Design review: a nanobody against methylated-DNA--[protein]-cysteine S-methyltransferase

The site on this DNA repair protein, methylated-DNA--[protein]-cysteine S-methyltransferase, posed a problem of mixed chemistry. One helix presented lysines, glutamates and a glutamine among a few hydrophobic side chains, with an exposed phenylalanine on a nearby loop. A binder had to cover the nonpolar surface while leaving the charged and polar groups in contact with water or a suitable partner. All structures and binding outcomes here were predicted computationally, and none was measured in an assay.

Target sequence: MTEFQQLCYKTLKEKVPAGKVITYGGLAKLINHPNAYRAVGSAMNKNPFAPEVPCHRVVKSNGDLGKFAYDISLKVKRLEEESVLVENGKVVDFKKICI

Starting nanobody: QVQLQESGGGLVQAGGSLRLTCALSERTFFLYDMGWFRQPPGKEREFVASLEGFKGRTHYTDSVKGRFTISRDNAENTLYLQMNSLKTEDTAVYYCAATLGGSSSNPDEYDYWGQGTQVTVSS

Here is the predicted structure of the unmutated complex.
């Protein structure tokens, strides 16, 4: 596991509590690598510590859950367990709960 | 949630050794910056040692340098404090602490604390 991955996971766990979400670009900014949104996406996809490292709280810039097929139902389940509602593949009240 | 449990305290003669253990209840132990603090009788809690989660850099208060060693075992989710050449001044309740926000000698920077383990050094 790379230092970049560890920084992503540590920052996500520290800064994005249950009931909130962040965008891939938002997390990239928090770790002082504002152009690294693709690498953040790769780190989320490779996360072996779900749900303790809460990659389910990372979404696209318009509130779309955005992740493909395999984990979308689990991502929705985990968000709803944290009182984050999802409709039509988008976070409800995105502007209010996005960090 | 995240829980810390210290053990290994006890009564020891001056010049002796003890090894304190702190268990963290999470798979992501390696992400945490960890520290040991102590509270001597009638005094405020003071910094002893810290260990960074990423690079494993250590820092010690001057009075314990060369005598105490902080270390960790990520496979066992365990932090250690090896205390050698103990002095009566080392008598205190020892606390393990953890944070994701960066290691520090300032106790206010730590989010999670154990309940403490008593170390008593007799002359």
């Amino acid at each position: 596991m790379t230092e970049f991955q560890q920084l992503c996971y540590k920052t996500l766990k520290e800064k994005v509590p249950a009931g909130k979400v962040i965008t891939y670009g938002g997390l990239a900014k928090l770790i002082n690598h504002p152009n690294a949104y693709r690498a953040v996406g790769s780190a989320m996809n490779k996360n072996p510590f779900a749900p303790e490292v809460p990659c389910h709280r990372v979404v696209k810039s318009n509130g779309d859950l955005g992740k493909f097929a395999y984990d979308i139902s689990l991502k929705v389940k985990r968000l709803e367990e944290e009182s984050v509602l999802v409709e039509n593949g988008k976070v409800v009240d995105f502007k209010k709960i996005c960090i | 949630q995240v829980q810390l449990q210290e053990s290994g305290g006890g009564l020891v003669q001056a010049g002796g050794s003890l090894r304190l253990t702190c268990a963290l209840s999470e798979r992501t132990f390696f992400l945490y910056d960890m520290g040991w603090f102590r509270q001597p009788p009638g005094k405020e809690r003071e910094f002893v040692a810290s260990l960074e989660g990423f690079k494993g850099r250590t820092h010690y208060t001057d009075s314990v340098k060369g005598r105490f060693t902080i270390s960790r075992d990520n496979a066992e989710n365990t932090l250690y404090l090896q205390m050698n050449s103990l002095k009566t001044e080392d008598t205190a309740v020892y606390y393990c602490a953890a944070t994701l926000g960066g290691s520090s000698s300032n106790p206010d920077e730590y989010d999670y604390w154990g309940q403490g383990t008593q170390v008593t050094v007799s002359s």

Residues were numbered sequentially along each chain, without an antibody numbering scheme. At the start, the nanobody's CDR1 lay across target Gln6, Tyr9, Lys10 and Lys13 and reached the loop bearing Phe49. CDR2 touched target Gln6 and Leu7, and CDR3 touched target Lys13 and Glu14. Every mutation was made in the nanobody, on the running best.

Design 1. With Phe54 to Ile in CDR2, predicted binding was stronger than for the starting nanobody. The phenylalanine had rested on target Gln6 and Leu7, and the isoleucine also reached Glu3 and Lys10. Binder Lys55 gained a salt bridge to target Glu3, and the backbone of binder Leu31 gained a hydrogen bond to target Lys10, although binder Arg27 lost its bond to the target's Pro48 backbone. The compact, branched side chain may have let the loop sit closer to the helix. This became the running best.

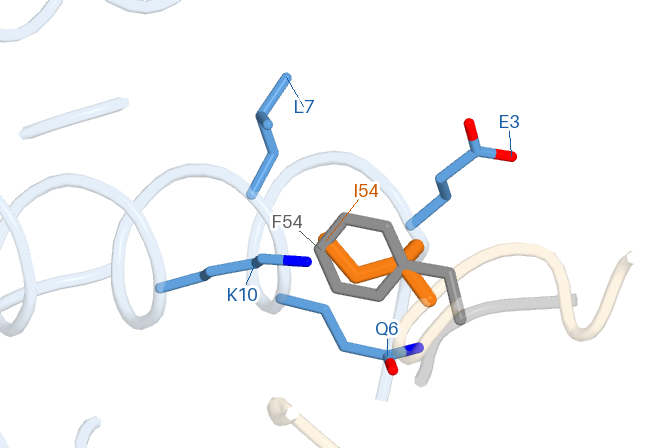
Phe54 to Ile, with the old side chain in gray, the new one in orange, and target Glu3, Gln6, Leu7 and Lys10 in blue. In every panel, a dashed line is a polar contact in that particular model; some don't hold up in repeat predictions, and the text doesn't count them.

Design 2. Leu100 to Ile in CDR3 made predicted affinity fall sharply. The isoleucine kept the leucine's contacts with target Lys13 and Glu14 and added Lys10, so the contacts did not explain the loss. The mutation was dropped.

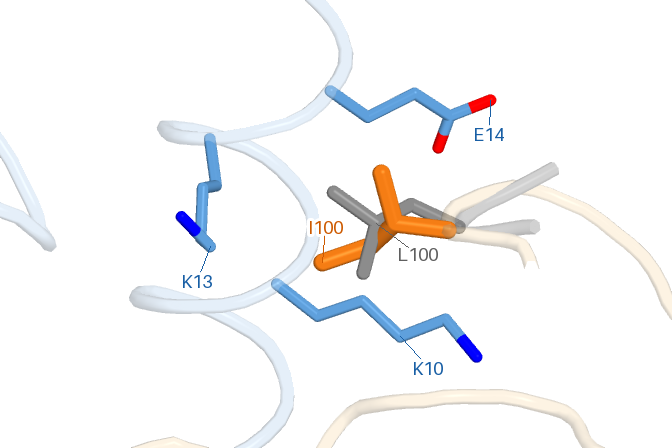
Leu100 to Ile beside target Lys10, Lys13 and Glu14.

Design 3. Thr28 to Leu in CDR1 gave much weaker predicted binding. The threonine had lain against target Phe49, while the leucine also extended to Lys13 and Glu52, and binder Arg27 lost its hydrogen bond to the target's Ala50 backbone. A larger nonpolar group between charged residues may have hindered their hydration or shifted the loop. Thr28 stayed.

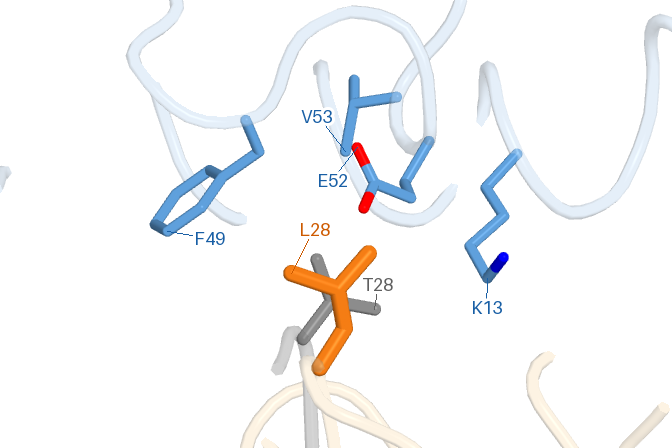
Thr28 to Leu among target Lys13, Phe49, Glu52 and Val53.

Design 4. Phe30 to Leu in CDR1 was combined with Leu100 to Glu in CDR3, and predicted affinity fell steeply. The complex could not be modelled with confidence. Phe30 had covered target Met1, Gln6 and Phe49, and Leu100 had lain on target Lys13 and Glu14. Losing the ring or placing an acid beside Glu14 could each have been costly, and neither mutation was kept.

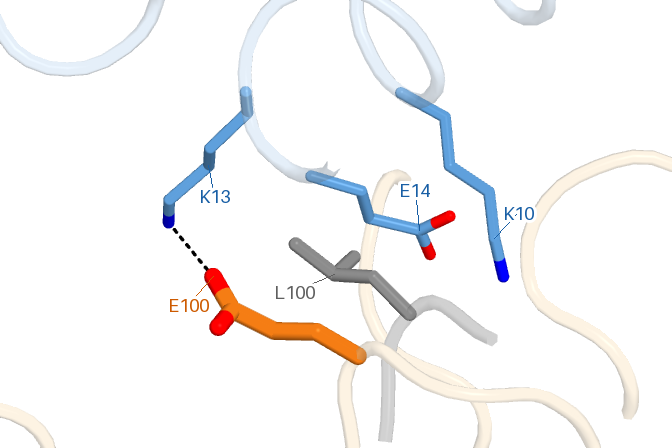
Leu100 to Glu near target Lys10, Lys13 and Glu14.

Design 5. Leu31 to Asp and Tyr32 to Asp in CDR1, together with Gly53 to Ala in CDR2, left predicted binding far weaker. No reliable binding arrangement emerged. Leu31 had packed against target Gln6, Tyr9 and Lys10, Tyr32 had met target Lys13, and Gly53 had only grazed Lys10. Acids might seem natural partners for lysines, but these replaced side chains that covered nonpolar surface, a possible reason for the loss. All three were discarded.

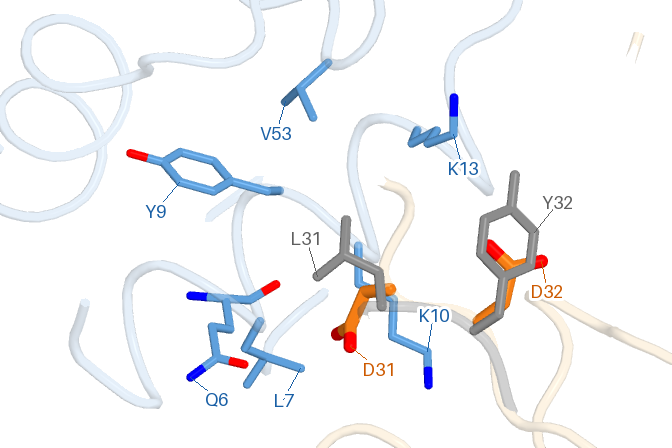
Leu31 to Asp and Tyr32 to Asp, laid onto the earlier design's pose, near target Gln6, Tyr9, Lys10 and Lys13.

Design 6. After Thr28 to Phe, predicted affinity fell a long way. The nanobody's position became uncertain, leaving no evidence that the new ring stacked on target Phe49, the threonine's former partner. Taken with design 3, this suggested that the position tolerated bulky hydrophobic groups poorly. Design 1 remained the running best.

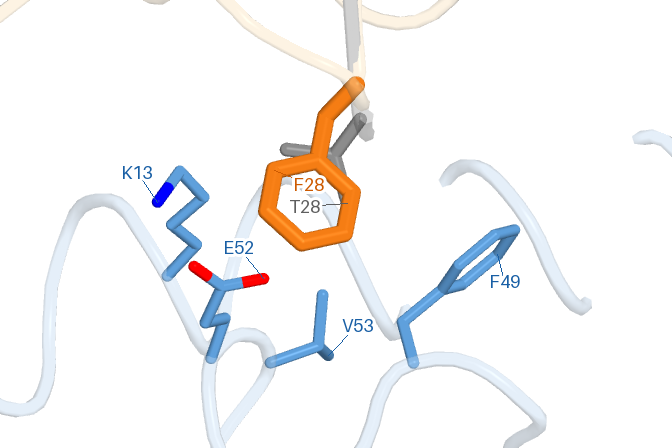
Thr28 to Phe with target Lys13, Phe49, Glu52 and Val53.

Design 7. Gly53 to Thr in CDR2 came with Ser103 to Ala in CDR3, and predicted affinity rose. Where glycine had scarcely reached target Lys10, threonine packed against it and hydrogen-bonded to target Gln6, as suited a small side chain bearing both a methyl and a hydroxyl. The backbones of binder Phe30 and Leu100 gained hydrogen bonds to target Gln6 and Lys10, respectively. Position 103 had no lasting target contact in either form. The contacts pointed toward Thr53, but it was not tested alone, and both mutations entered the running best.

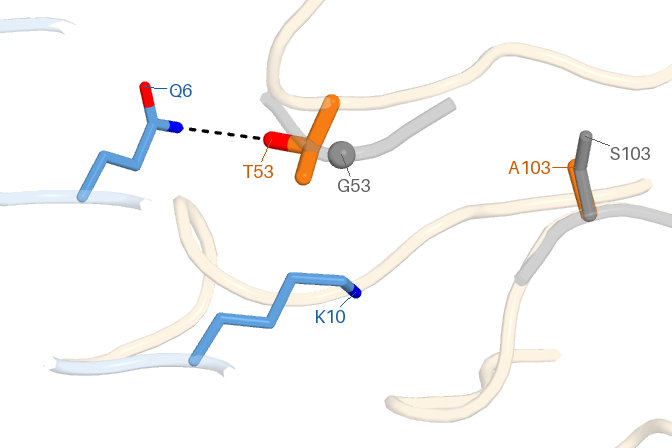
Gly53 to Thr and Ser103 to Ala, with target Gln6 and Lys10.

Design 8. Leu31 to Ile and Asp33 to Glu in CDR1, plus Gly101 to Tyr in CDR3, produced much weaker predicted binding. The model offered no dependable placement. Leu31 and Asp33 had both engaged target Lys10, the aspartate through a salt bridge, and Gly101 had brushed target Glu14. Altered branching, a longer acid or a ring in place of glycine could each have disturbed the fit. None was carried forward.

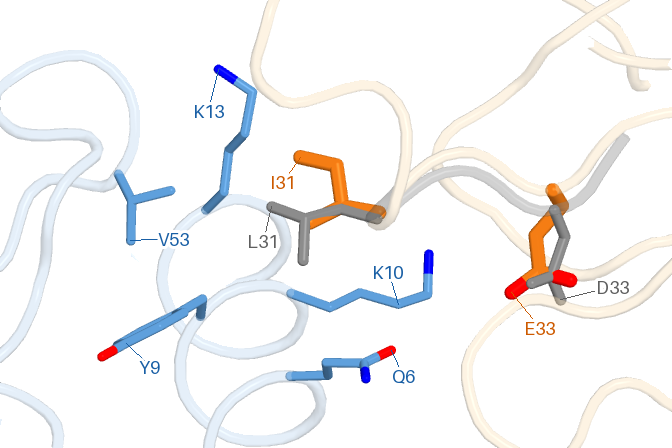
Leu31 to Ile and Asp33 to Glu near target Gln6, Tyr9, Lys10 and Lys13.

Design 9. Pairing Leu31 to Tyr with Gly101 to Ala caused a large fall in predicted affinity. The docking was too uncertain to show new contacts. Tyrosine may have been too large for the leucine's place beside target Tyr9 and Lys10, or CDR3 may have needed glycine's flexibility near target Glu14. The pair was set aside.

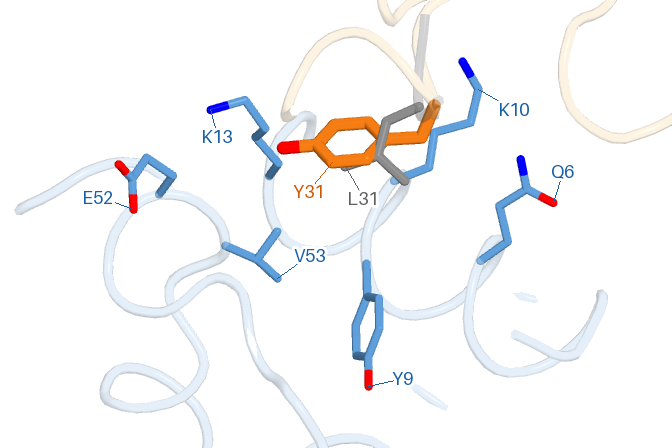
Leu31 to Tyr, laid onto the earlier design's pose, near target Gln6, Tyr9, Lys10 and Lys13.

Design 10. With Leu100 to Trp, predicted binding was far weaker. No convincing complex formed in the model. Leucine had fitted against target Lys13 and Glu14 while its backbone bonded to Lys10, and the broad indole ring perhaps could not preserve that arrangement. The running best was unchanged.

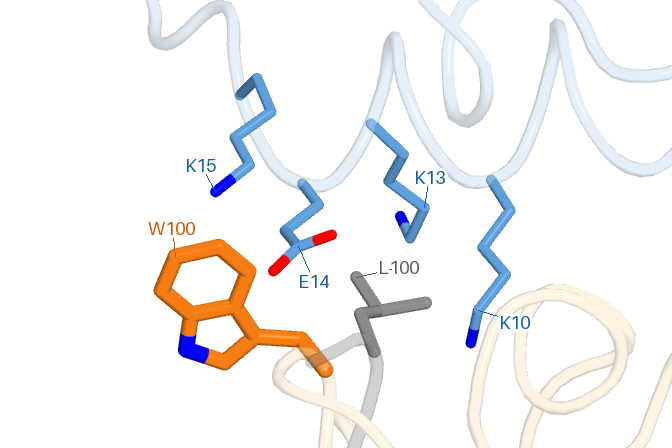
Leu100 to Trp, laid onto the earlier design's pose, beside target Lys10, Lys13, Glu14 and Lys15.

Design 11. Glu109 to Asp in CDR3 left predicted affinity about the same. Neither residue made a persistent contact with the target, and the charge was conserved. Design 7 remained the running best.

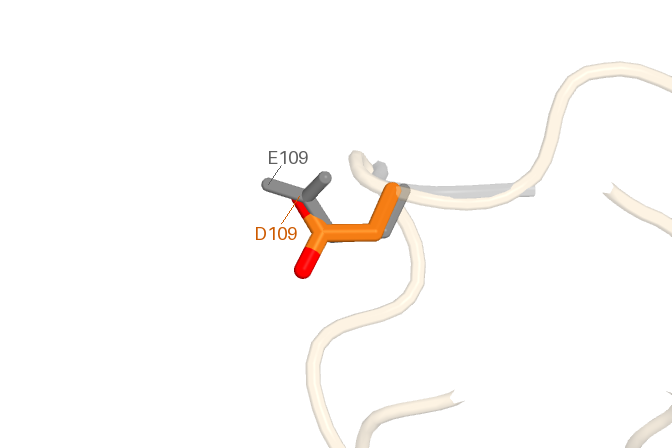
Glu109 to Asp, with no target residue close enough to be drawn.

Design 12. Leu100 to Gly sent predicted affinity sharply down. The nanobody could no longer be placed reliably. Glycine removed the side chain that had covered target Lys13 and Glu14, and probably loosened the backbone that bonded to Lys10. Alongside the tryptophan result, this suggested a need for intermediate size. The mutation was not kept.

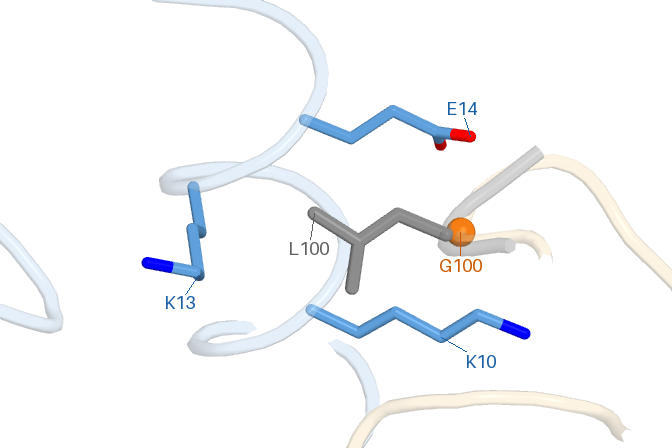
Leu100 to Gly beside target Lys10, Lys13 and Glu14.

Design 13. When Leu31 to Ile was joined by Thr99 to Arg and Leu100 to Tyr in CDR3, predicted binding was much weaker. The binding mode was unresolved. Both leucines had made backbone hydrogen bonds to target Lys10, which Thr99 had lightly touched. Arginine could have repelled that lysine, and tyrosine could have been too bulky, but the effects were not separable. All three were dropped.

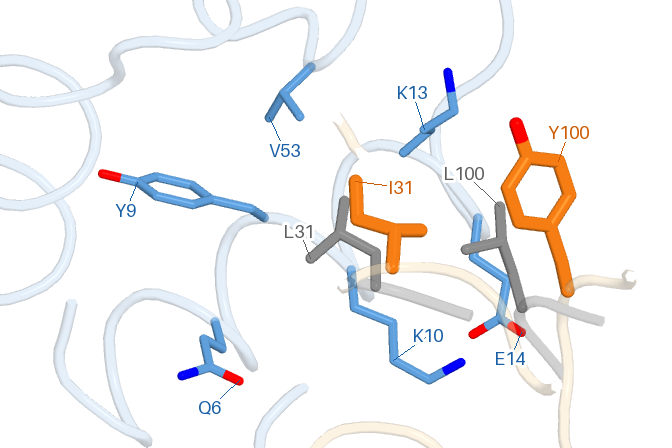
Leu31 to Ile and Leu100 to Tyr around target Tyr9, Lys10, Lys13 and Glu14.

Design 14. Phe29 to Ile in CDR1, with Leu100 to Ile and Gly102 to Glu in CDR3, made predicted binding stronger. Positions 29 and 102 had no stable target contacts before or after, and Ile100 retained the leucine's packing and backbone bond. Binder Leu31 now also reached target Lys13 and Val53, and the backbone of binder Thr53 bonded to target Gln6. In exchange, binder Glu26 lost its salt bridge to target Lys13, and binder Arg27 lost its links to target Ala50 and Glu52. CDR1 appeared to have resettled, though no single mutation could be credited. Since Leu100 to Ile had fared badly in design 2, its effect seemed to depend on the rest of the nanobody. All three joined the running best.

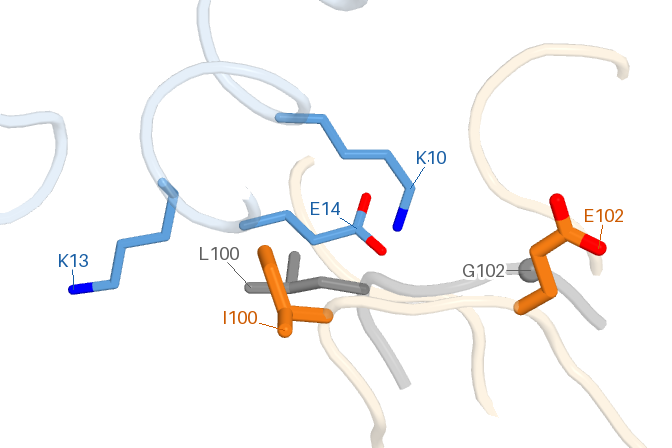
Leu100 to Ile and Gly102 to Glu, with target Lys10, Lys13 and Glu14.

Design 15. Glu26 to Leu in CDR1 and Thr99 to Ala in CDR3 together brought a steep fall in predicted affinity. Leu26 packed against target Glu52, removing a close approach of like charges, and binder Thr28 and Leu31 also gained contacts there. Ala99 gave up the threonine's slight touch on target Lys10. Elsewhere, the salt bridges from binder Asp33 to target Lys10 and from binder Lys55 to target Glu3 disappeared, as did binder Ile54's packing on Glu3. The nanobody may have shifted toward the target loop at the expense of the helix. Neither mutation was retained.

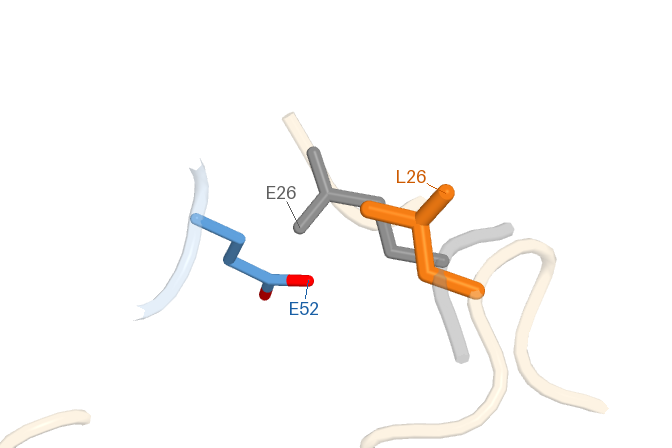
Glu26 to Leu beside target Glu52.

Design 16. With Thr53 to Gln, predicted binding became far weaker. Threonine had bonded to target Gln6 through both side chain and backbone and had packed on target Lys10, whereas glutamine only skimmed Gln6. Binder Phe30 lost its packing and backbone bond to Gln6 as well. Polarity alone was apparently insufficient, and the longer side chain probably did not fit the space. Thr53 stayed.

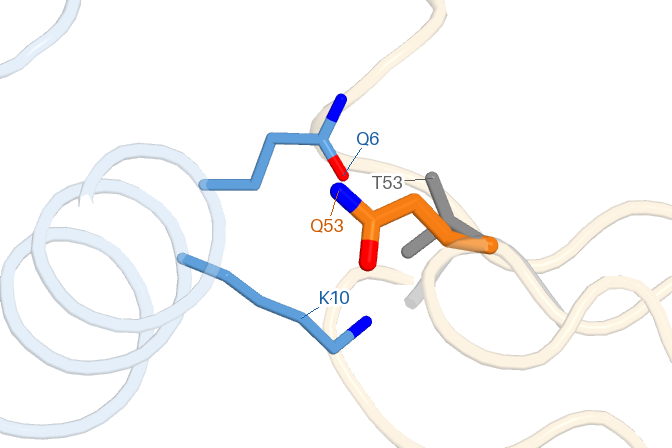
Thr53 to Gln near target Gln6 and Lys10.

Design 17. Ile54 to Phe and Lys55 to Val, both in CDR2, made predicted affinity fall heavily. No trustworthy pose was obtained. The pair undid the favorable mutation of design 1, beside target Leu7, and removed the charge that had paired with target Glu3. Both may have contributed, and both were discarded.

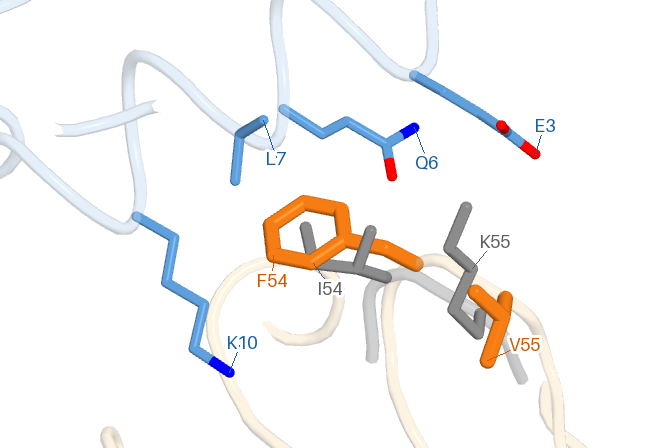
Ile54 to Phe and Lys55 to Val by target Glu3, Gln6, Leu7 and Lys10.

Design 18. Lys55 to Ser, Ile100 to Arg and Gly101 to Ser resulted in much weaker predicted binding. The model did not settle on an interface. Ser55 could not replace the salt bridge to target Glu3, and the other two mutations altered residues whose backbones had bonded to target Lys10. Arginine might have paired with target Glu14, but it also brought positive charge near Lys10 and Lys13. The running best stood.

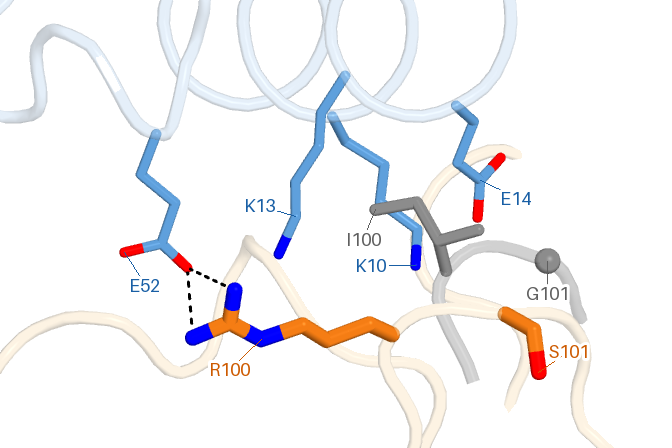
Ile100 to Arg and Gly101 to Ser near target Lys10, Lys13 and Glu14.

Design 19. On Asp33 to Glu alone, predicted affinity fell sharply. Glutamate kept the salt bridge to target Lys10 and added packing against it, but binder Leu31 lost its backbone hydrogen bond to that lysine. The extra methylene may have moved the lysine away from the backbone, so conserving charge did not conserve the geometry. Asp33 was retained.

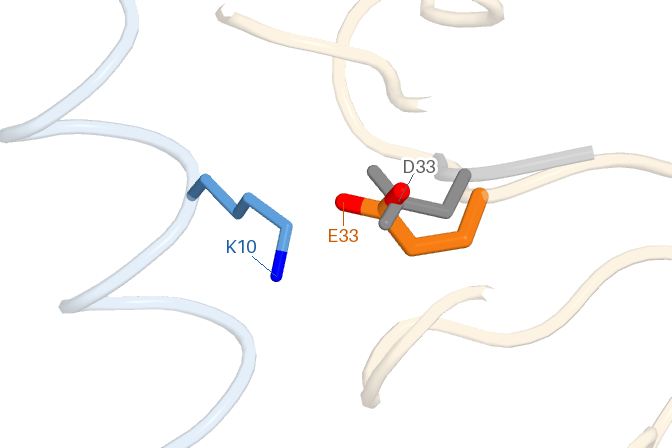
Asp33 to Glu beside target Lys10.

Design 14 was the best overall, with a confidently modelled interface and far stronger predicted binding than the starting nanobody. It carried Phe29 to Ile, Gly53 to Thr, Phe54 to Ile, Leu100 to Ile, Gly102 to Glu and Ser103 to Ala.

Final nanobody: QVQLQESGGGLVQAGGSLRLTCALSERTIFLYDMGWFRQPPGKEREFVASLETIKGRTHYTDSVKGRFTISRDNAENTLYLQMNSLKTEDTAVYYCAATIGEASSNPDEYDYWGQGTQVTVSS

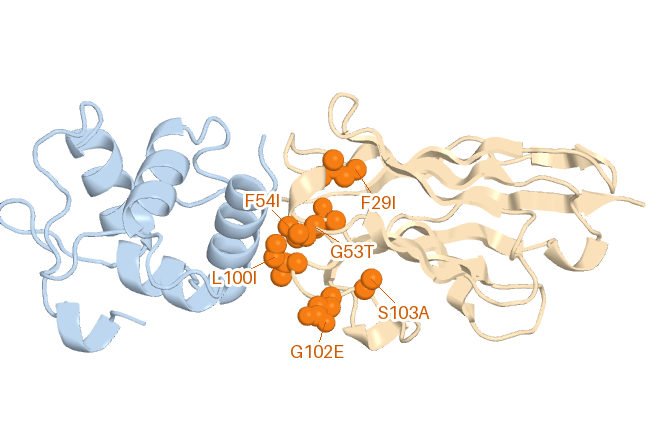
The final complex, with the target in pale blue, the nanobody in pale orange, and side chains that differ from the start as orange spheres.

The predictions favored a binder built around target Lys10 and Gln6. Lys10 was held by the short acid at binder position 33 and by the backbones of binder Leu31, Ile100 and Gly101. Gln6 was met by the small polar side chain of binder Thr53 and the backbone of binder Phe30. Around them, the predictions favored medium aliphatic side chains on the binder: isoleucine at 54 over target Leu7, leucine at 31 against target Tyr9 and Val53, and leucine or isoleucine at 100, depending on context, over target Lys13 and Glu14. Binder Phe30 covered target Met1 and Phe49, and binder Lys55 paired with target Glu3. The case for keeping Phe30, Leu31, Lys55 and Gly101 was less direct, because they were only mutated in combinations.

The predictions argued against bulky hydrophobic groups at binder position 28, longer side chains at 33 and 53, and tryptophan or glycine at 100. Charged residues at 100 also fared poorly, though only in combinations. Extra contacts near target Glu52 accompanied weaker predicted binding, while the designs that improved all gained hydrogen bonds to target Lys10 or Gln6.